The target was a bacterial polymerase nucleotidyl transferase domain-containing protein.

Target sequence: MSNSVDQVIAKIAFAFNRIFNDFKGIYLFGVHTDGKLHEDEDIELAAIFDIEDKSKREQIWPIIGKIETEMDVCIDLYPYTEESFKKDEEIYNEVMEEGIFYNNKGQRAAAPGNQGLK

Starting minibinder sequence: MSLKKRIIAELARVFGGNKIAAFLALRIVDLALKGRAELVANLAKKYTREQFEKLYPVISKYFSREELEIVARHAEREPELREFAEVVREELSR

Modelled complex:
């Protein structure tokens, strides 16, 4: 079964997992947690890595741009380590309250609002 | 067609049909507006000053002058984005 939001996240996770051996998973947050694609809204994602630096960012953004184009969606992704994620309190708190975790293979790991697994 | 998709299409025409370059350019503008310019500052090296100048007429149709002031203010805090910020400020002063 193809959920457009789930399919987008799975494609991102597959790309990241192939390229980055330290990719841990993605949290979905914001309006798309209701399971429906909202065409005028960005799909809001927090991606978790062990290391987050300039080199990783250079590779991340073209991947996201390609997926946006291929799947005709808008993506607003924020890359983090666990530490930097917790320090971004506004996004972290929103994700911990209502976010949905997808593991490094793009699979929903738990019920909505569940914490990410390493 | 969403607003973001329309902006990207217009930017791609300015960048010779390069949709990835268009997406990355809009990512710089969006994250600078949100105060997260550090996440995209390293993308600046992919663009010449002339390309930033060509970017401006497109984004000025969709972002208010107040929003573009915020973009410039946040972008100039990143050394790699100072040229982009200068272009935005120069255009805002016209």
């Amino acid at each position: 079964m193809s959920n457009s939001v789930d399919q987008v996240i799975a494609k991102i996770a597959f790309a990241f997992n192939r390229i980055f051996n330290d990719f841990k998973g993605i949290y979905l947050f914001g309006v798309h947690t209701d399971g429906k694609l909202h065409e005028d809204e960005d799909i809001e994602l927090a991606a978790i890595f062990d290391i987050e630096d300039k080199s990783k960012r250079e590779q991340i953004w073209p991947i996201i741009g390609k997926i946006e184009t291929e799947m005709d969606v808008c993506i607003d992704l924020y890359p983090y380590t666990e530490e930097s994620f917790k320090k971004d309190e506004e996004i972290y708190n929103e994700v911990m309250e209502e976010g949905i975790f997808y593991n490094n293979k793009g699979q929903r790991a738990a019920a909505p609002g569940n914490q990410g697994l390493k | 067609m969403s607003l973001k998709k329309r902006i990207i299409a217009e930017l791609a025409r300015v960048f010779g049909g390069n949709k990835i370059a268009a997406f990355l350019a809009l990512r710089i503008v969006d994250l600078a507006l949100k105060g997260r310019a550090e996440l995209v500052a390293n993308l600046a090296k992919k663009y010449t000053r002339e390309q930033f100048e060509k970017l401006y007429p497109v984004i000025s149709k969709y972002f208010s002058r107040e929003e573009l002031e915020i973009v410039a203010r946040h972008a100039e805090r990143e050394p790699e984005l100072r040229e982009f910020a200068e272009v935005v400020r120069e255009e805002l002063s016209r």

All structures and effects on binding were computed rather than measured.

The first mutant carried p.Arg27Ile + p.Asn42Pro. In the starting binder, Arg27 of helix 2 lay against target Trp61 and formed a salt bridge with target Asp76, while Asn42 of helix 3 hydrogen-bonded to the backbone of target Lys54 and touched target Glu58. For binding to the target, the pair was predicted to be beneficial. Ile27 kept the tryptophan contact without the salt bridge, and Pro42 rested against target Lys54 and Glu58. Nonpolar packing may have suited these sites better than the polar bonds it replaced, although neither substitution could be credited alone. This mutant became the parent.

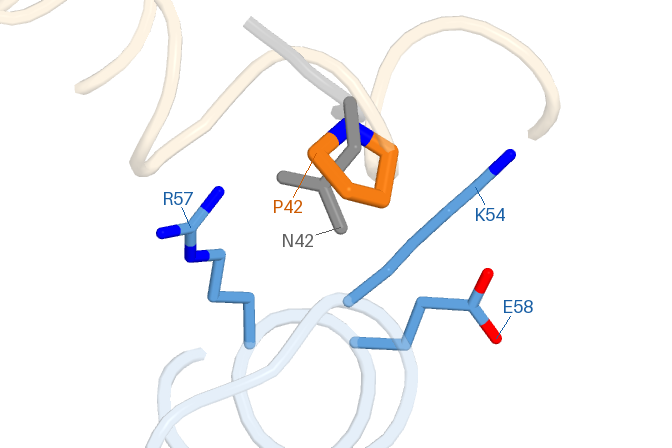
Binder p.Asn42Pro is shown with the old side chain in gray, the new one in orange, and target Lys54, Arg57 and Glu58 in blue. These views use one predicted model apiece and draw its polar contacts as dashes; the text counts only contacts that most of the models share.

In p.Ile20Tyr + p.Leu43Arg, two aliphatic binder residues were replaced. Ile20 of helix 2 had contacted target Gly65 and Lys66, and Leu43 of helix 3 had leaned on target Trp61. The change greatly decreased predicted affinity, and the parent was kept. The mutant could not be placed reliably on the target. A bulky ring may have crowded the target helix, or a charge may have disturbed the packing around the tryptophan.

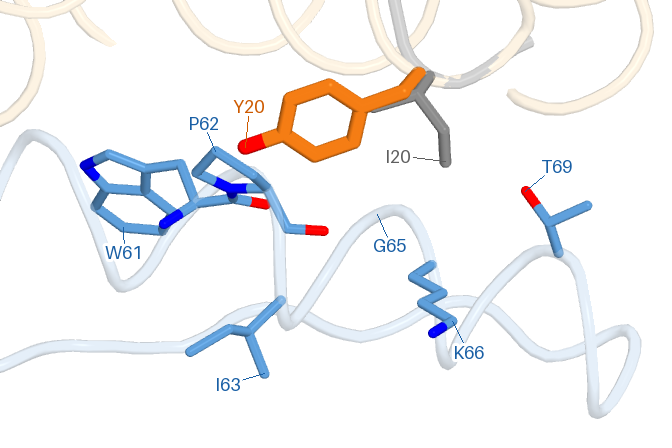
Binder p.Ile20Tyr is overlaid on the parent's pose near target Pro62, Gly65, Lys66 and Thr69.

The substitution p.Ile20His changed only the binder isoleucine facing target Gly65 and Lys66. The outcome was a large loss of predicted binding, so it was not carried forward. No dependable pose emerged. Position 20 alone could therefore upset the modelled complex, perhaps because a rigid, polar ring fitted poorly against the target helix.

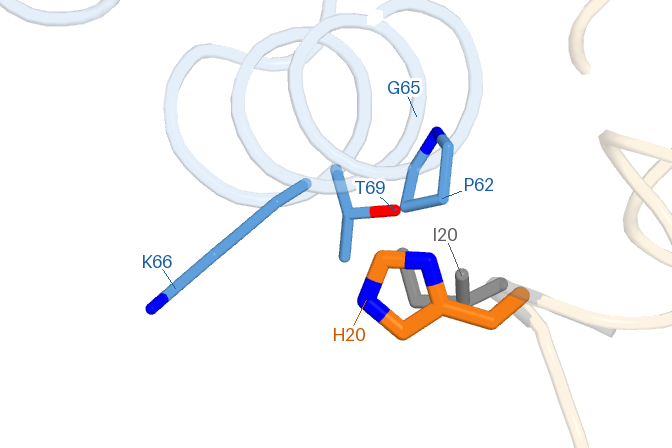
Binder p.Ile20His is shown with target Pro62, Gly65, Lys66 and Thr69.

In binder helix 1, p.Lys4Leu replaced a lysine that formed a salt bridge with target Glu68, lay against target Cys74 and hydrogen-bonded to the backbone of target Ile75. For predicted binding, the substitution was very harmful, and the parent stayed. The binder's placement became uncertain. Leucine retained hydrocarbon bulk but could make neither polar bond, suggesting that the lysine's charged tip mattered.

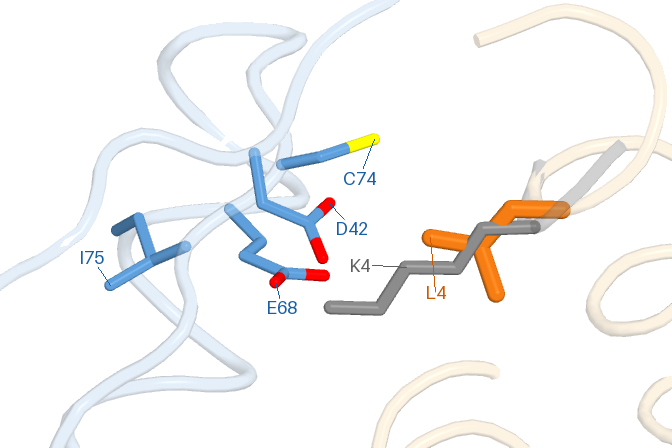
Binder p.Lys4Leu is superimposed on the parent's pose beside target Asp42, Glu68, Cys74 and Ile75.

The substitution p.Leu39Tyr fell in binder helix 3, where the leucine touched target Pro79 and hydrogen-bonded through its own backbone to target Trp61. The change did not appreciably alter predicted affinity and was not adopted. Tyr39 kept both interactions and also reached target Glu52 and Arg57. The position may have been tolerant because its hydrogen bond did not involve the side chain, but the added contacts brought no evident advantage.

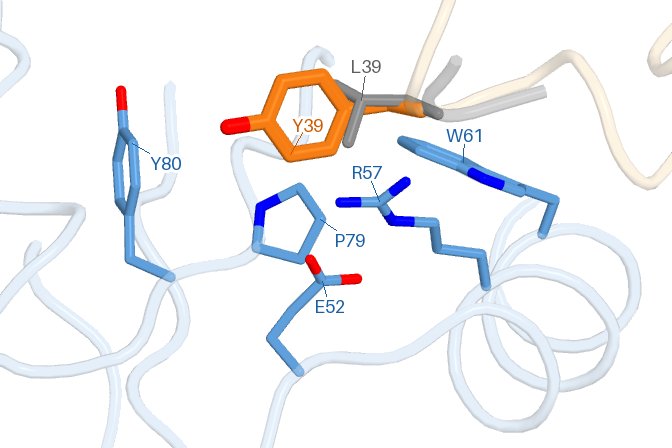
Binder p.Leu39Tyr is shown among target Glu52, Arg57, Trp61 and Pro79.

The mutant p.Ile20Val + p.Arg36Phe shortened the binder residue beside target Gly65 and Lys66 and replaced a loop arginine that paired with target Asp88. The outcome was a large loss of computed binding, leaving the parent in place. There was no trustworthy pose from which to read new contacts. Removal of the salt bridge was a plausible cause, but its effect could not be separated from that of the valine.

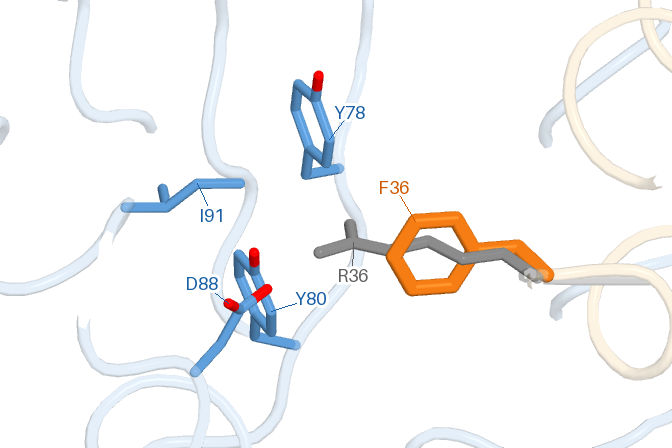
Binder p.Arg36Phe is laid onto the parent's pose near target Tyr78, Tyr80, Asp88 and Ile91.

Next came p.Lys5Arg + p.Pro42Val. Lys5 of binder helix 1 had touched target Asp72 and Cys74, making both a salt bridge to the aspartate and a hydrogen bond to its backbone. Binder Pro42 had rested on target Lys54 and Glu58. For modelled binding, the pair was beneficial, and it became the new parent. Arg5 formed salt bridges with both target Glu68 and Asp72 and hydrogen-bonded to the backbone of target Val73, while Val42 added target Arg57 to the proline's contacts. Arginine's broad charged group may have served the neighboring acids better, or valine may have fitted the target helix more closely, or both.

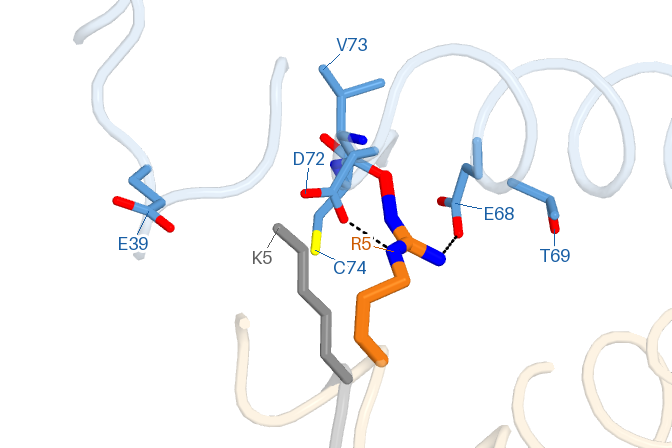
Binder p.Lys5Arg is shown with target Glu68, Asp72, Val73 and Cys74.

With p.Lys34Gln + p.Glu80Ala, two binder charges were neutralized. Lys34 of helix 2 had formed a salt bridge with target Asp76, and the loop residue Glu80 another with target Lys54. The change sharply decreased predicted affinity, and the parent was retained. The complex could not be modelled with confidence. At least one of these charge pairs probably helped to position the binder, though which one remained unresolved.

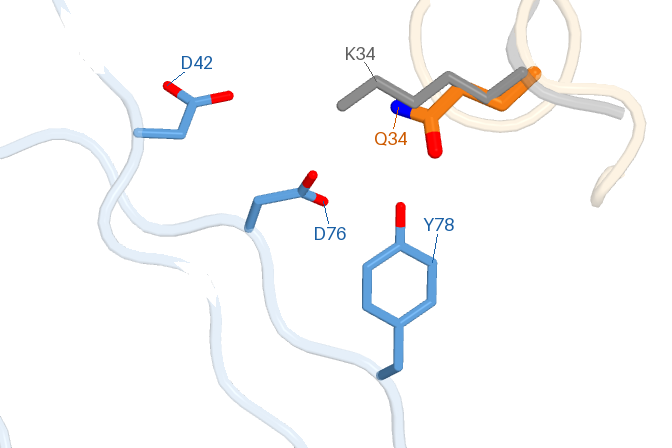
Binder p.Lys34Gln is overlaid on the parent's pose beside target Asp42, Asp76 and Tyr78.

The substitution p.Lys4Glu reversed the charge of the binder residue that engaged target Glu68, Cys74 and the Ile75 backbone. The outcome was a large loss of predicted binding, and the mutant was set aside. No reliable arrangement of the two proteins was found. Glutamate would likely have repelled target Glu68, but since neutral leucine had also fared badly, loss of the positive, hydrogen-bond-donating group was the simpler explanation for both.

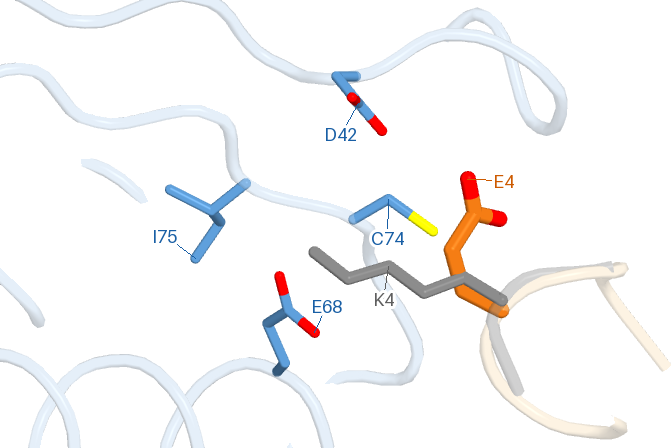
Binder p.Lys4Glu is superimposed on the parent's pose with target Asp42, Glu68, Cys74 and Ile75.

The mutant p.Lys19Gln + p.Arg36Val altered binder Lys19, a helix 2 residue with no consistent target contact, and binder Arg36, which lay against target Tyr78 and paired with target Asp88. For computed binding, the combination was very harmful, so the parent stood. The pose was again uncertain. Suspicion fell on losing the arginine, whose reach and charge valine lacked, although a contribution from position 19 was not excluded.

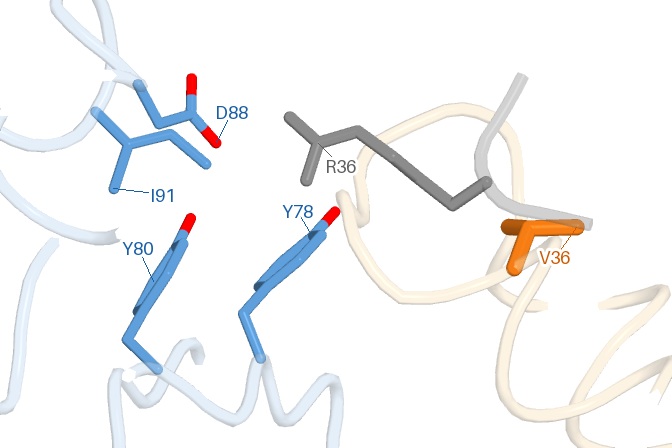
Binder p.Arg36Val is laid onto the parent's pose near target Tyr78, Tyr80 and Asp88.

In p.Ile27Met + p.Glu80Asp, the binder residues replaced were the isoleucine on target Trp61 and the glutamate paired with target Lys54. The change greatly decreased predicted affinity and was not kept. Both new residues retained those partners, but contacts moved elsewhere. Binder Lys4 switched its salt bridge from target Glu68 to target Asp42, and binder Arg5 lost its bond to the target Val73 backbone. Binder Phe23 left target Ile64 and, along with binder Lys19, met target Thr69. Altered side-chain shape or reach may have been felt across the interface, but the contacts did not explain so large a drop.

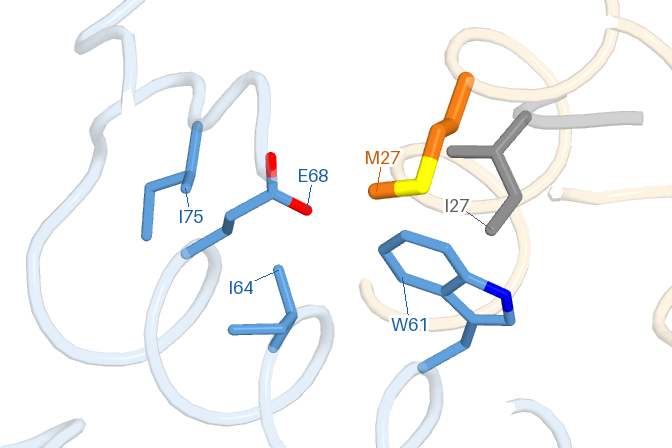
Binder p.Ile27Met is shown with target Trp61, Ile64, Glu68 and Ile75.

The substitution p.Ile20Glu put an acid in place of binder Ile20, which in this parent touched only target Gly65. The outcome was a gain in predicted binding, and the mutant became the parent. Glu20 merely grazed target Pro62. Elsewhere, binder Ser2 gained a hydrogen bond to target Asp72, binder Arg5 exchanged the backbone of target Val73 for those of target Thr69 and Glu70, and binder Phe23 lost target Ile64 and Glu68. A flexible acid may have turned toward solvent, near target Lys66, and let the binder resettle in a way that histidine, tyrosine and valine did not. No salt bridge was seen for it, so this reading was tentative.

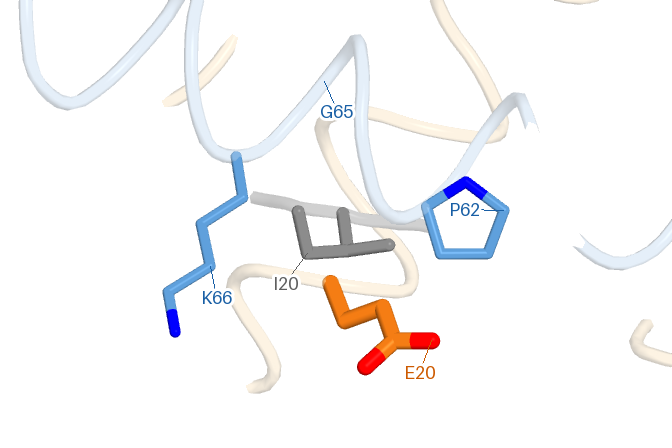
Binder p.Ile20Glu is shown beside target Pro62, Gly65 and Lys66.

Both parts of p.Val42Ile + p.Leu43Met lay in binder helix 3, where Val42 contacted target Lys54, Arg57 and Glu58, and Leu43 contacted target Trp61. For modelled binding, the pair was very harmful, and the parent was unchanged. Ile42 lost target Arg57, while Met43 spread across target Glu58, Trp61 and Pro62. The binder shifted, and its Ser2 and Arg5 traded their newly acquired hydrogen bonds for other contacts. One or both of the longer side chains may have displaced a closely fitted helix.

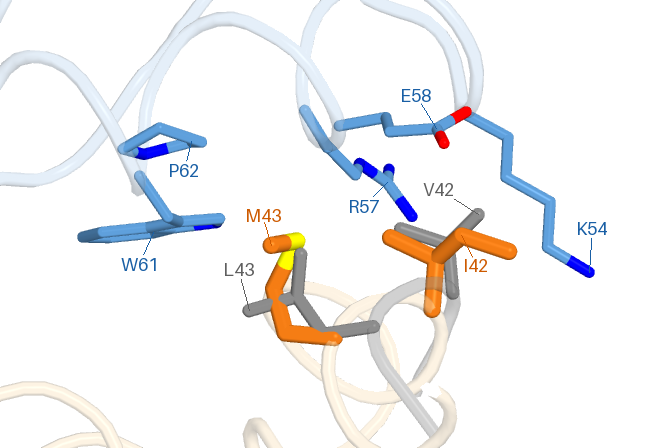
Binder p.Val42Ile + p.Leu43Met is shown against target Lys54, Arg57, Glu58, Trp61 and Pro62.

The mutant p.Phe23Leu + p.Val42Glu replaced the binder helix 2 ring that covered target Pro62, Gly65 and Lys66, together with the valine on target Lys54, Arg57 and Glu58. The change strongly decreased predicted affinity and was dropped. Leu23 reached only target Gly65, and Glu42 no longer met target Arg57. The salt bridges from binder Arg5 to target Asp72 and from binder Lys45 to target Glu58 also disappeared. Either reduced coverage of the target helix or an acid placed beside target Glu58 could have been responsible.

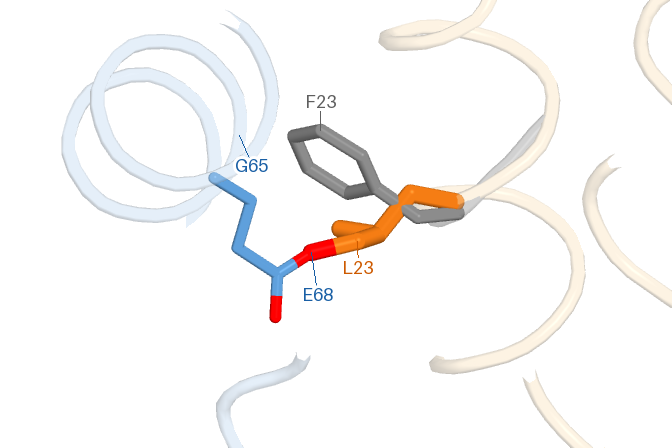
Binder p.Phe23Leu is shown near target Gly65 and Glu68, with the parent laid onto the mutant's pose.

The substitution p.Arg36Pro removed the binder loop arginine, which now paired with target Asp76, hydrogen-bonded to the backbone of target Leu77 and lay against target Tyr78. The outcome was a large loss of predicted binding, and the parent remained. No credible pose was obtained. Proline may have distorted the loop, but the similar results for the mutants containing phenylalanine or valine here pointed to the missing arginine as the shared cause.

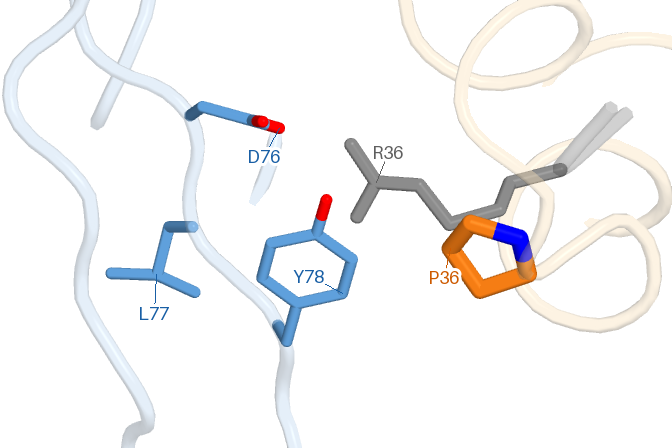
Binder p.Arg36Pro is shown with target Asp76, Leu77 and Tyr78.

In p.Arg5Gln + p.Lys45Asn, two basic binder residues became amides. Arg5 had paired with target Asp72 and bonded to the backbones of target Thr69 and Glu70, and Lys45 of helix 3 had paired with target Glu58. For predicted binding, the pair was essentially inconsequential, and the parent was kept. Gln5 rested on target Thr69, and Asn45 scarcely reached target Glu58. The lost salt bridges may have contributed little net stability, as is common where water competes for charged groups.

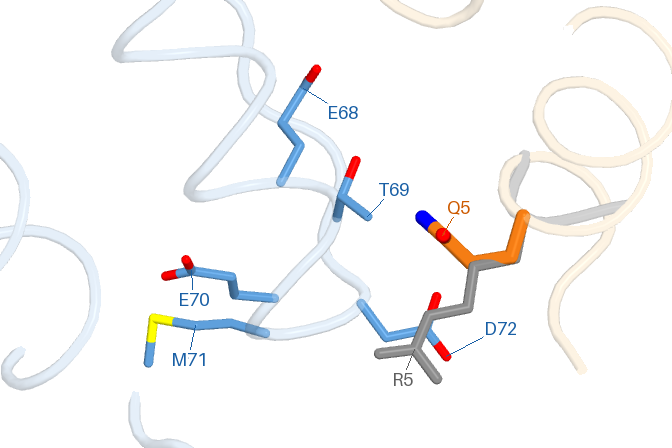
Binder p.Arg5Gln is shown beside target Glu68, Thr69, Glu70 and Asp72.

The best design overall carried p.Lys5Arg + p.Ile20Glu + p.Arg27Ile + p.Asn42Val relative to the start. Its predicted binding was far better than that of the starting design, and its interface was modelled with confidence.

Final sequence: MSLKRRIIAELARVFGGNKEAAFLALIIVDLALKGRAELVAVLAKKYTREQFEKLYPVISKYFSREELEIVARHAEREPELREFAEVVREELSR

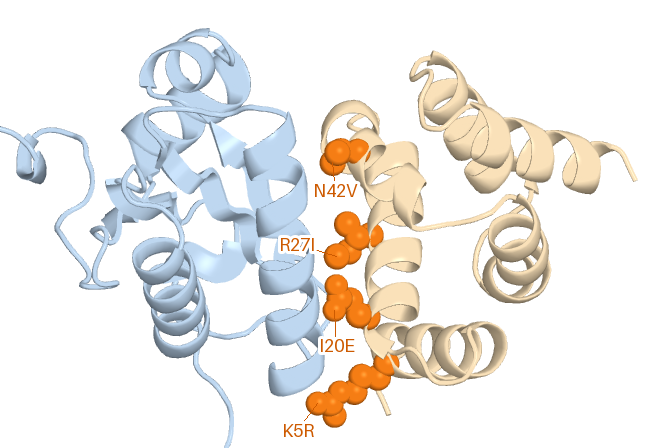
The whole final complex is shown with the target in pale blue, the binder in pale orange, and the side chains that differ from the start as orange spheres.

Taken together, the predictions favored a binder that surrounded target Trp61 with aliphatic side chains, here Leu24, Ile27, Leu31, Leu39, Val40 and Leu43. Alongside that cluster, they favored binder Phe23 over target Pro62, Gly65 and Lys66, and a compact Val42 against target Lys54, Arg57 and Glu58, although both preferences rested on paired substitutions. Single substitutions gave the clearest support to three binder residues: Lys4 by target Glu68 and Cys74, Arg36 by target Asp76 and Tyr78, and Glu20 despite its minimal contact. The salt bridges of binder Lys34 and Glu80 also appeared worth preserving, whereas tyrosine at binder position 39 and amides at positions 5 and 45 were tolerated without predicted gain.

Within the binder, the predictions disfavored removing the positive side chain at position 4 or 36, placing a ring at position 20, and lengthening positions 42 and 43 together. Even methionine at 27 combined with aspartate at 80 cost much of the predicted binding, so keeping a residue's chemical class and its contact partner did not guarantee an equivalent fit.